The target was tRNA(adenine(34)) deaminase from Alphaproteobacteria.

Target sequence: MQLSQITKVALSEAKKAAKKREVPVGAVVFNENDIISKAHNIIFLNNNPLGHAEILALQKAAKKLKTNNLISYNLYVTLEPCIICSYVISKFKIGNLYFGAYDIKNGSVQNGARVFLNSKNIYKPEVYGGIGEKKSQDLLKVFFKDLRKKS

Starting minibinder sequence: QEDYFAVMKKLQRQQPTEEGREIVLGMGIGARKFLKKRYGVSPRNERDRKFLAEMFEQILKNYTLEELKRILALSPEDFEREMERIVRRFPPKR

Predicted complex (target, then binder):
Amino acid sequence: MQLSQITKVALSEAKKAAKKREVPVGAVVFNENDIISKAHNIIFLNNNPLGHAEILALQKAAKKLKTNNLISYNLYVTLEPCIICSYVISKFKIGNLYFGAYDIKNGSVQNGARVFLNSKNIYKPEVYGGIGEKKSQDLLKVFFKDLRKKS
Amino acid sequence: QEDYFAVMKKLQRQQPTEEGREIVLGMGIGARKFLKKRYGVSPRNERDRKFLAEMFEQILKNYTLEELKRILALSPEDFEREMERIVRRFPPKR
Repeated sequence: MQLSQITKVALSEAKKAAKKREVPVGAVVFNENDIISKAHNIIFLNNNPLGHAEILALQKAAKKLKTNNLISYNLYVTLEPCIICSYVISKFKIGNLYFGAYDIKNGSVQNGARVFLNSKNIYKPEVYGGIGEKKSQDLLKVFFKDLRKKS
Repeated sequence: QEDYFAVMKKLQRQQPTEEGREIVLGMGIGARKFLKKRYGVSPRNERDRKFLAEMFEQILKNYTLEELKRILALSPEDFEREMERIVRRFPPKR
């Protein structure tokens, strides 16, 4: 599976979230051959603070594959995971984590706590940031600009 | 104290075009995966982070974006062969 294809799918998910007035974050669980699951933020729609794209995608994949061990699978998310999602990614034992936009305020992978570099006794994916960064950033910027322009 | 992650972010962002940034990122991912597979190199290790940063800076210094684009388009076997050639040109210190 080409990362450019994965990024396009995740951005399409993020756009669906934006249309629902959710923060436009999309996530895809995949391997070399297949997309296993995809999801986007659904926090306000379901009154679920755990409705993060990456958590939902991981749960869908685990259910579909009938396992919580995703060592042979990859996760792409359009925004750098926060601290909660970083530990969830660890619990699912994701082999490779890819993310788009960096999140200086709430990101915890290569910013903030840097969970996979600094934490002890957890499973740690291989981490690659900045994949499709500009497109992910632009979508977030437009969303928050429109939110602030509320009439 | 710059580490591998900061160096990769910086080098990627220095490219004036989105295509250039994607090529730099793709080479970083490919080189890192090869070095882990062949030599057990991991960015979790401070010594290895330093080596990864130095290796990638040498790659960008010695290869044009067009050359890197061509290397990225190779078959997996040919990509690994080319990466072995690159490692031989810029061996880790000690």

All structures and outcomes here came from computed predictions rather than measurements.

## Mutant 1: F5Y

F5Y, in the binder's first helix, rendered the design stickier toward the target in the prediction. Phenylalanine had rested against target Q110, whereas tyrosine, longer by a hydroxyl, also reached target L117. Binder R49 met L117 too, and this added packing may have outweighed the contact lost between binder I29 and target I131. The mutant became the current lead.

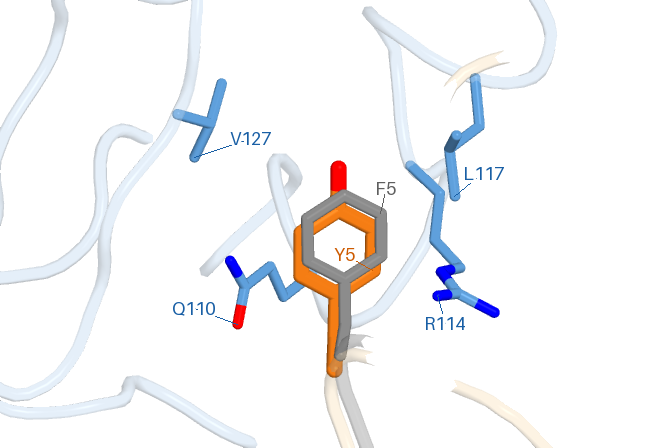
F5Y near target Q110, R114 and L117, with the old side chain gray, the new one orange and target residues blue. These views use one predicted model apiece and draw its polar contacts as dashes; the text goes by what most predictions agree on, which may be fewer bonds.

## Mutant 2: L25N

Set against the current lead, the L25N mutant was predicted to bind far more tightly. Asparagine kept this helix 2 position against target I131 and added a hydrogen bond to the backbone of target G130. An amide probably suited that loop because it could pair with backbone groups, as leucine's side chain could not. Binder Q12 also gained a bond to the target's G129 backbone, and binder I29 met target Y98. The change was carried forward.

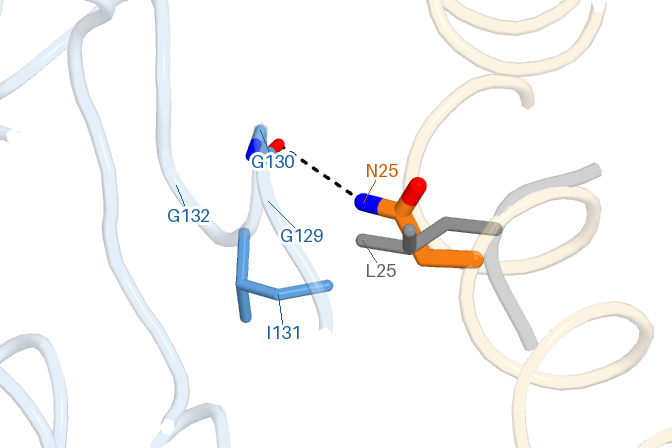
L25N beside target G129, G130, I131 and G132.

## Mutant 3: K36R

The K36R change in helix 2 hurt predicted binding badly. Both lysine and arginine lay against target E126 and formed a salt bridge with it, so the contacts did not explain the loss. Conserving the charge was not enough, and K36 stayed.

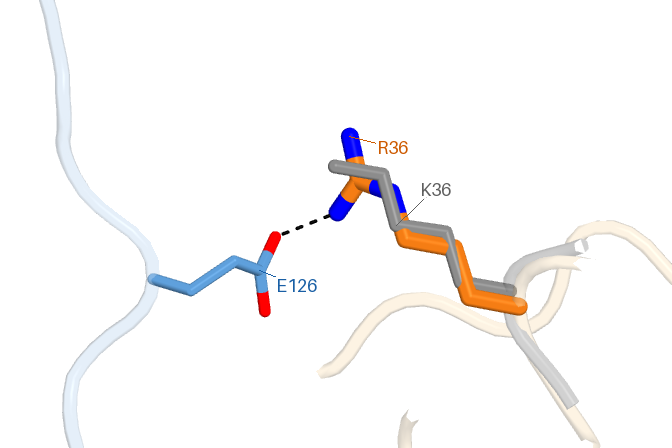
K36R beside target E126.

## Mutant 4: R32K

With R32K in helix 2, computed binding fell far below that of the current lead. Arginine had made a salt bridge with target E126, bonded to the backbone of target V127 and leaned on target Y128. Lysine retained all of these, leaving no obvious cause. Arginine's flat guanidinium group may have fitted this strand better than a compact amine, and it was kept.

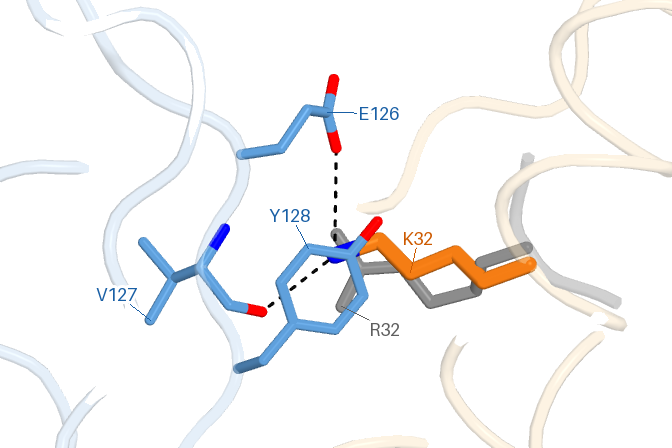
R32K alongside target E126, V127 and Y128.

## Mutant 5: D3I+R32M

Once D3I+R32M was introduced, the modelled interaction weakened greatly. In the current lead, D3 in the binder's opening loop had paired with target R114, and binder R32 with target E126. Neither uncharged replacement could form a salt bridge, but the mutant could not be placed reliably on the target, so its contacts were unknown. Neither change could be blamed alone, and both were dropped.

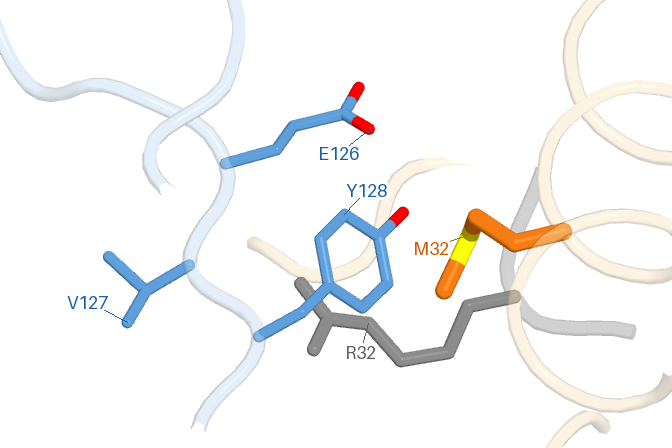
R32M with target E126, V127 and Y128.

## Mutant 6: Y5F+R44Y

Y5F+R44Y gave the binder a firmer predicted hold on the target. Position 5 returned to phenylalanine and still touched target Q110. In a binder loop, R44 had lain against target K124 and bonded to the backbones of K124 and P125. Tyrosine gave up the K124 bond, kept the rest and added packing against target F116 and L117. Its ring plausibly suited that hydrophobic patch, although R44Y was not tested alone. Both changes entered the current lead.

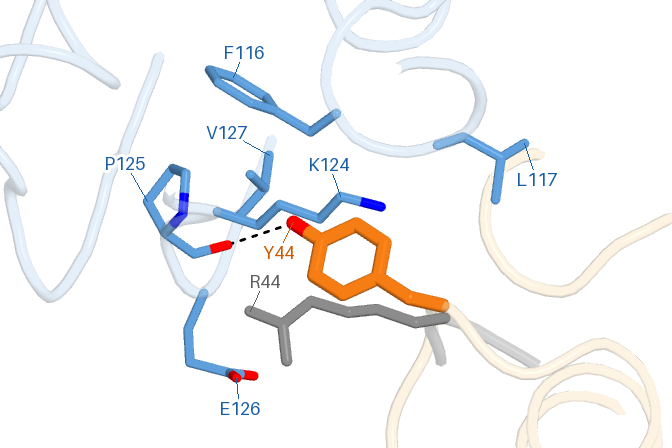
R44Y among target F116, L117, K124 and P125.

## Mutant 7: R32F+Y44P

Compared with the current lead, R32F+Y44P was predicted to bind far more weakly. No trustworthy arrangement of the complex emerged, so any explanation was tentative. Phenylalanine lacked the charge that binder R32 had offered target E126, while proline removed the ring that had covered target F116 and L117 and may have distorted the binder's loop. The pair was discarded.

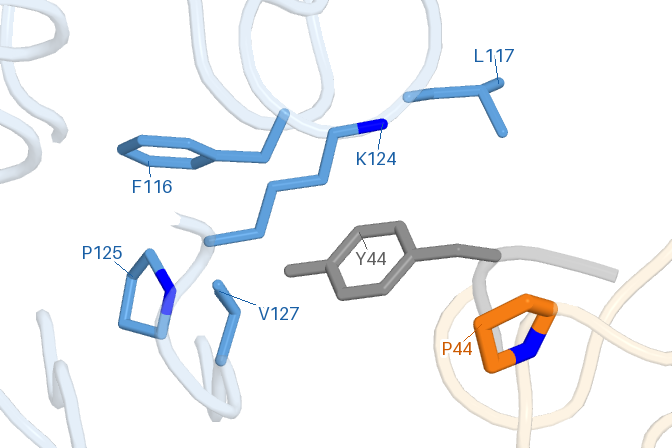
Y44P with target F116, L117, K124 and P125.

## Mutant 8: K9W+R49W

The K9W+R49W changes, in helices 1 and 3, hurt modelled binding. Binder W9 lay against target Y102 as lysine had, but W49 lost arginine's contact with target L117. Elsewhere, hydrogen bonds were rearranged and binder E18 met target K134, while binder N25 and I29 lost their packing against target I131 and Y98, respectively. The bulky rings may have shifted the interface, and neither was retained.

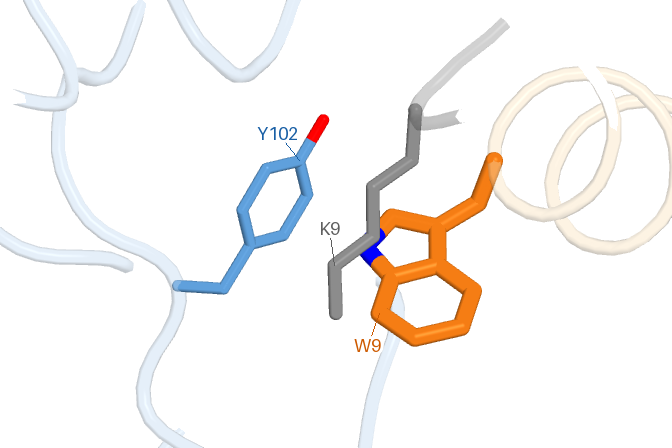
K9W beside target Y102.

## Mutant 9: I29F

I29F in helix 2 sent predicted binding sharply down relative to the current lead. Phenylalanine touched target Y98 and Y128, just as isoleucine had. Binder Y44 gained packing against target P125, but binder K36 lost its packing against target E126. The ring may have been too large to sit comfortably against the two tyrosines, and I29 remained.

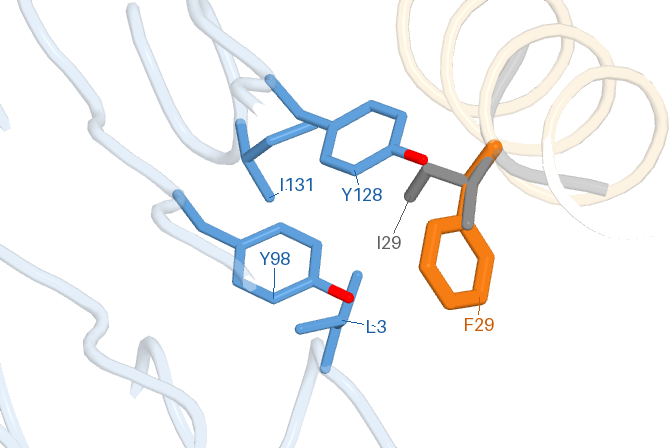
I29F near target L3, Y98, Y128 and I131.

## Mutant 10: Y44Q

After Y44Q was introduced, the computed interaction persisted about as before. Glutamine exchanged tyrosine's packing and its bond to the target's P125 backbone for hydrogen bonds to target K124 and the F116 backbone. Polar contacts apparently compensated for hydrophobic ones at this loop position. With no clear gain, the current lead kept Y44.

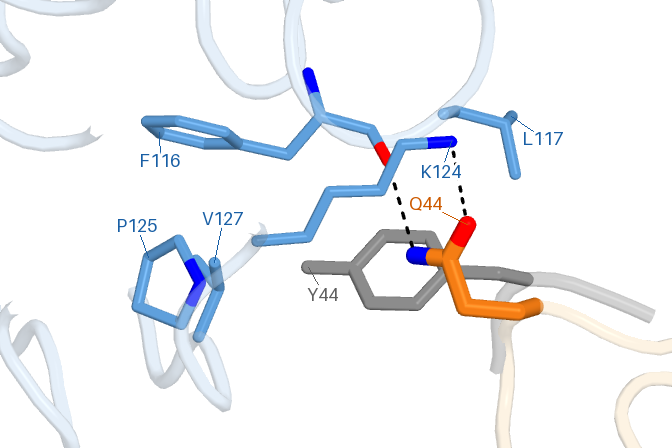
Y44Q among target F116, L117, K124 and P125.

## Mutant 11: R32W

R32W left the binder far less sticky toward the target in the prediction. Tryptophan lay against target E126 and Y128 but made neither the salt bridge nor the bond to the V127 backbone. Binder K33 found new polar contacts with target N96 and E126, evidently without making up the difference. The change was rejected.

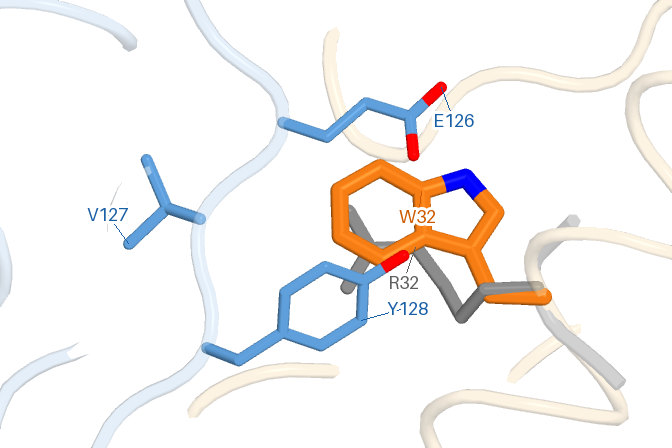
R32W alongside target E126, V127 and Y128.

## Mutant 12: D3S+G28F

Against the current lead, D3S+G28F was expected to bind more weakly. Serine lost the salt bridge to target R114, although binder E2 took up that pairing and binder F5 reached target L117. In helix 2, F28 only grazed target Y128, as glycine had, so its bulk seemed to add little. The effects of the two changes were not separated, and neither was kept.

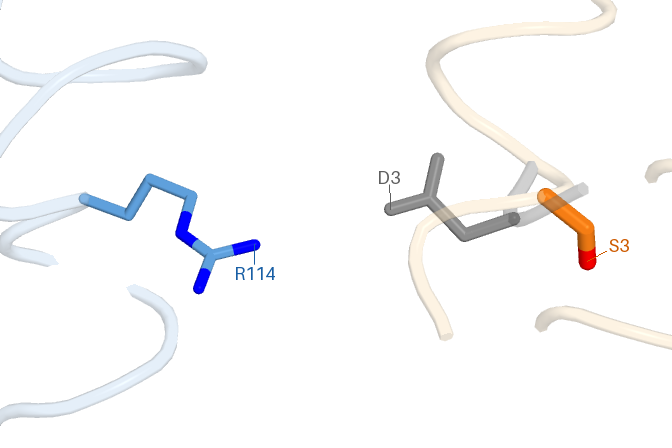
D3S near target R114.

## Mutant 13: Q12R+E22D

The Q12R+E22D changes were roughly neutral for predicted binding. In helix 1, Q12 had bonded to the target's G129 backbone. Arginine instead bonded to target Y102, rested against G130 and formed a salt bridge with E133. Binder position 22, in helix 2, made no lasting contact with either side chain. A richer set of contacts thus brought no clear benefit, and the current lead stood.

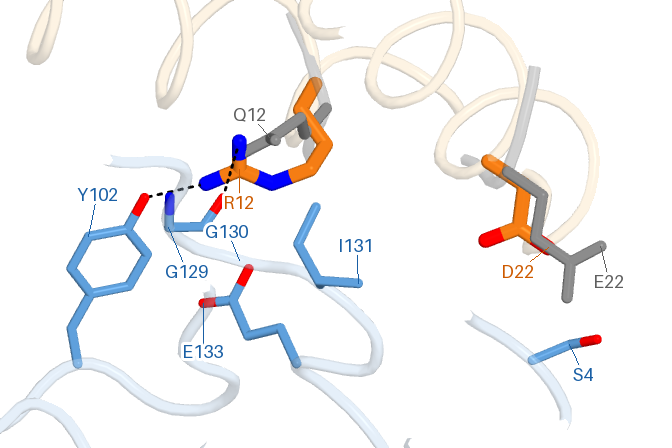
Q12R+E22D with target Y102, G129, G130 and E133.

## Mutant 14: G28E+P43I

With G28E+P43I on the binder, computed binding rose above that of the current lead. Where glycine had only brushed target Y128, glutamate settled against it, perhaps through its flexible methylene groups. Binder loop position 43 stayed marginal, skimming target L117 and V127 instead of L117 and E126. The new packing, a loop freed from proline, or both could have been responsible. The mutant became the current lead.

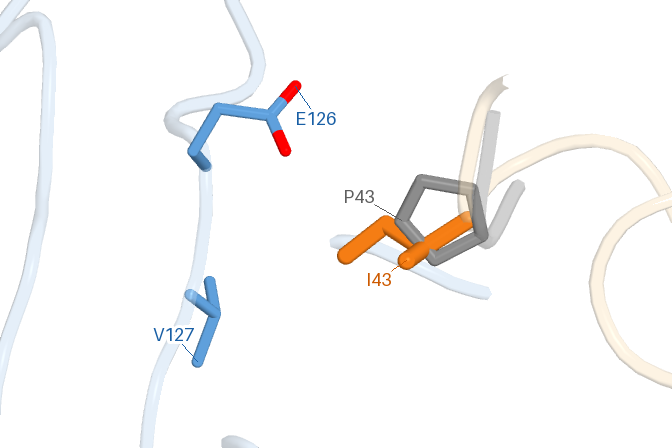
P43I near target E126 and V127.

## Mutant 15: E18I+R32K

Once E18I+R32K was introduced into helix 2, the predicted interaction weakened. Isoleucine lost glutamate's faint contacts with target G132 and K134, while lysine again retained arginine's partners. Binder F5 gained contact with target L117, and binder R21 paired with target E133. The contacts offered little explanation, but the result agreed with that of R32K alone. Both changes were set aside.

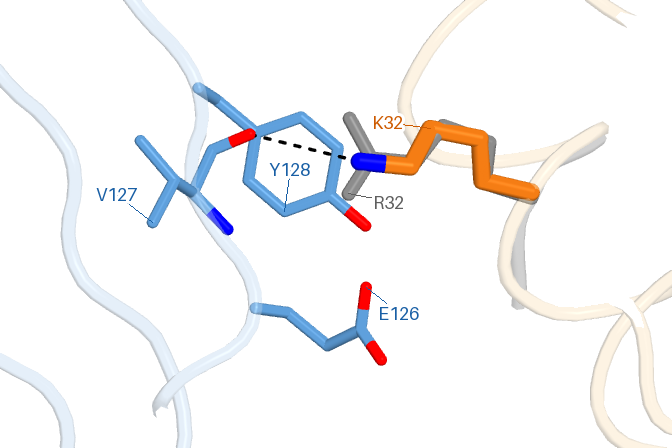
R32K beside target E126, V127 and Y128.

## Mutant 16: R32F

R32F, this time alone, loosened the binder's modelled hold on the target. Like tryptophan, phenylalanine lay against target E126 and Y128 without the salt bridge or the bond to the V127 backbone. Aromatic packing again seemed a poor substitute for arginine's combination of charge, shape and hydrogen bonding, and R32 stayed.

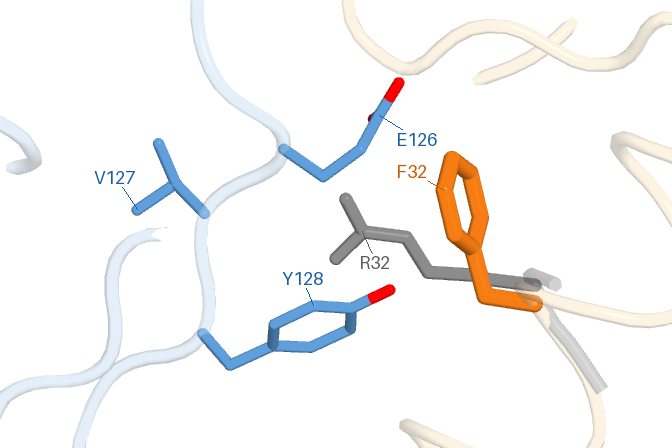
R32F alongside target E126, V127 and Y128.

## Mutant 17: A73K+E80A

The A73K+E80A mutant and the current lead were predicted to bind about equally. These positions, in helices 4 and 5, had no stable contact with the target before or after, which probably explained the tolerance. Binder F5 picked up contact with target L117 without evident benefit, and the changes were not adopted.

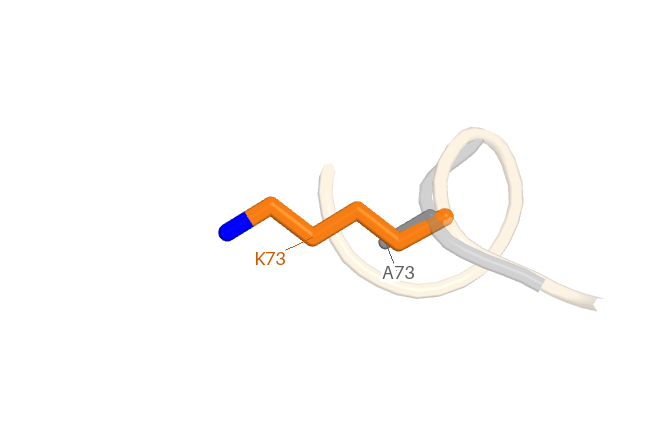
A73K, with no target residue close enough to be drawn.

## Mutant 18: I29Y

The I29Y change hurt predicted binding. Tyrosine still met target Y98 and Y128, and binder F5 and Y44 gained packing against target L117 and P125, respectively, so no lost contact accounted for the result. Together with I29F, it suggested that a compact aliphatic side chain fitted here better than a ring. I29 was retained.

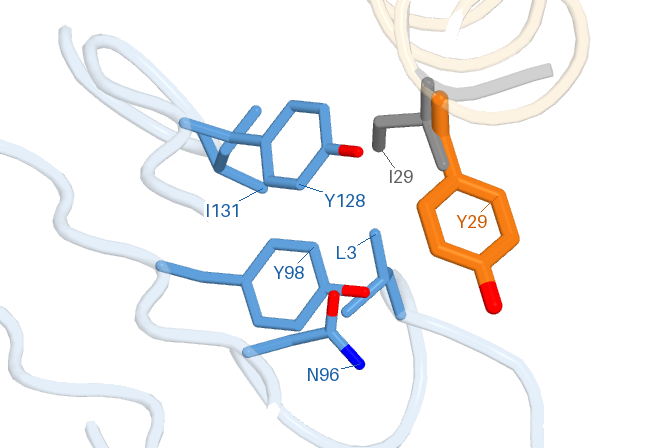
I29Y near target N96, Y98, Y128 and I131.

## The final design and the target's preferences

The best design overall was mutant 14, which differed from the start by L25N+G28E+P43I+R44Y. It was predicted to bind far better than the start, and its interface was modelled with confidence.

Final sequence: QEDYFAVMKKLQRQQPTEEGREIVNGMEIGARKFLKKRYGVSIYNERDRKFLAEMFEQILKNYTLEELKRILALSPEDFEREMERIVRRFPPKR

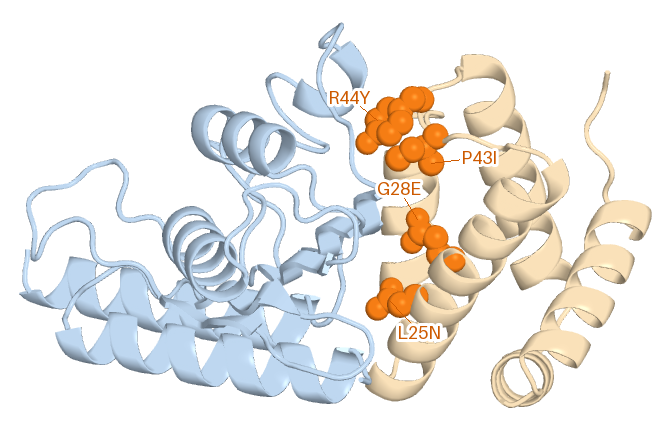
The whole final complex, with the target pale blue, the binder pale orange and the side chains that differ from the start as orange spheres.

The predictions favored a binder whose second helix engaged the target's E126 to Y128 strand. Binder position 32 called for arginine, which combined a salt bridge, a backbone hydrogen bond and packing. Isoleucine was preferred at 29, against target Y98 and Y128, and lysine at 36, opposite target E126. Asparagine was strongly favored over leucine at 25, beside target I131, although its bond to target G130 did not persist in the final model.

Around this center, binder position 44 accepted tyrosine or glutamine near target F116 and K124, and binder E28 and I43 were favored as a pair. Binder D3 and R13 supplied complementary charges for target R114 and E133, while binder F5, K9 and R49 rested against target Q110, Y102 and L117, respectively.

The predictions argued against aromatic rings at binder positions 29 and 32, and against exchanging lysine and arginine at 32 or 36, even though charge and contacts appeared preserved. Removing the acid at 3, or placing phenylalanine at 28, proline at 44 or tryptophan at 9 and 49, was also disfavored, but only on the evidence of paired changes.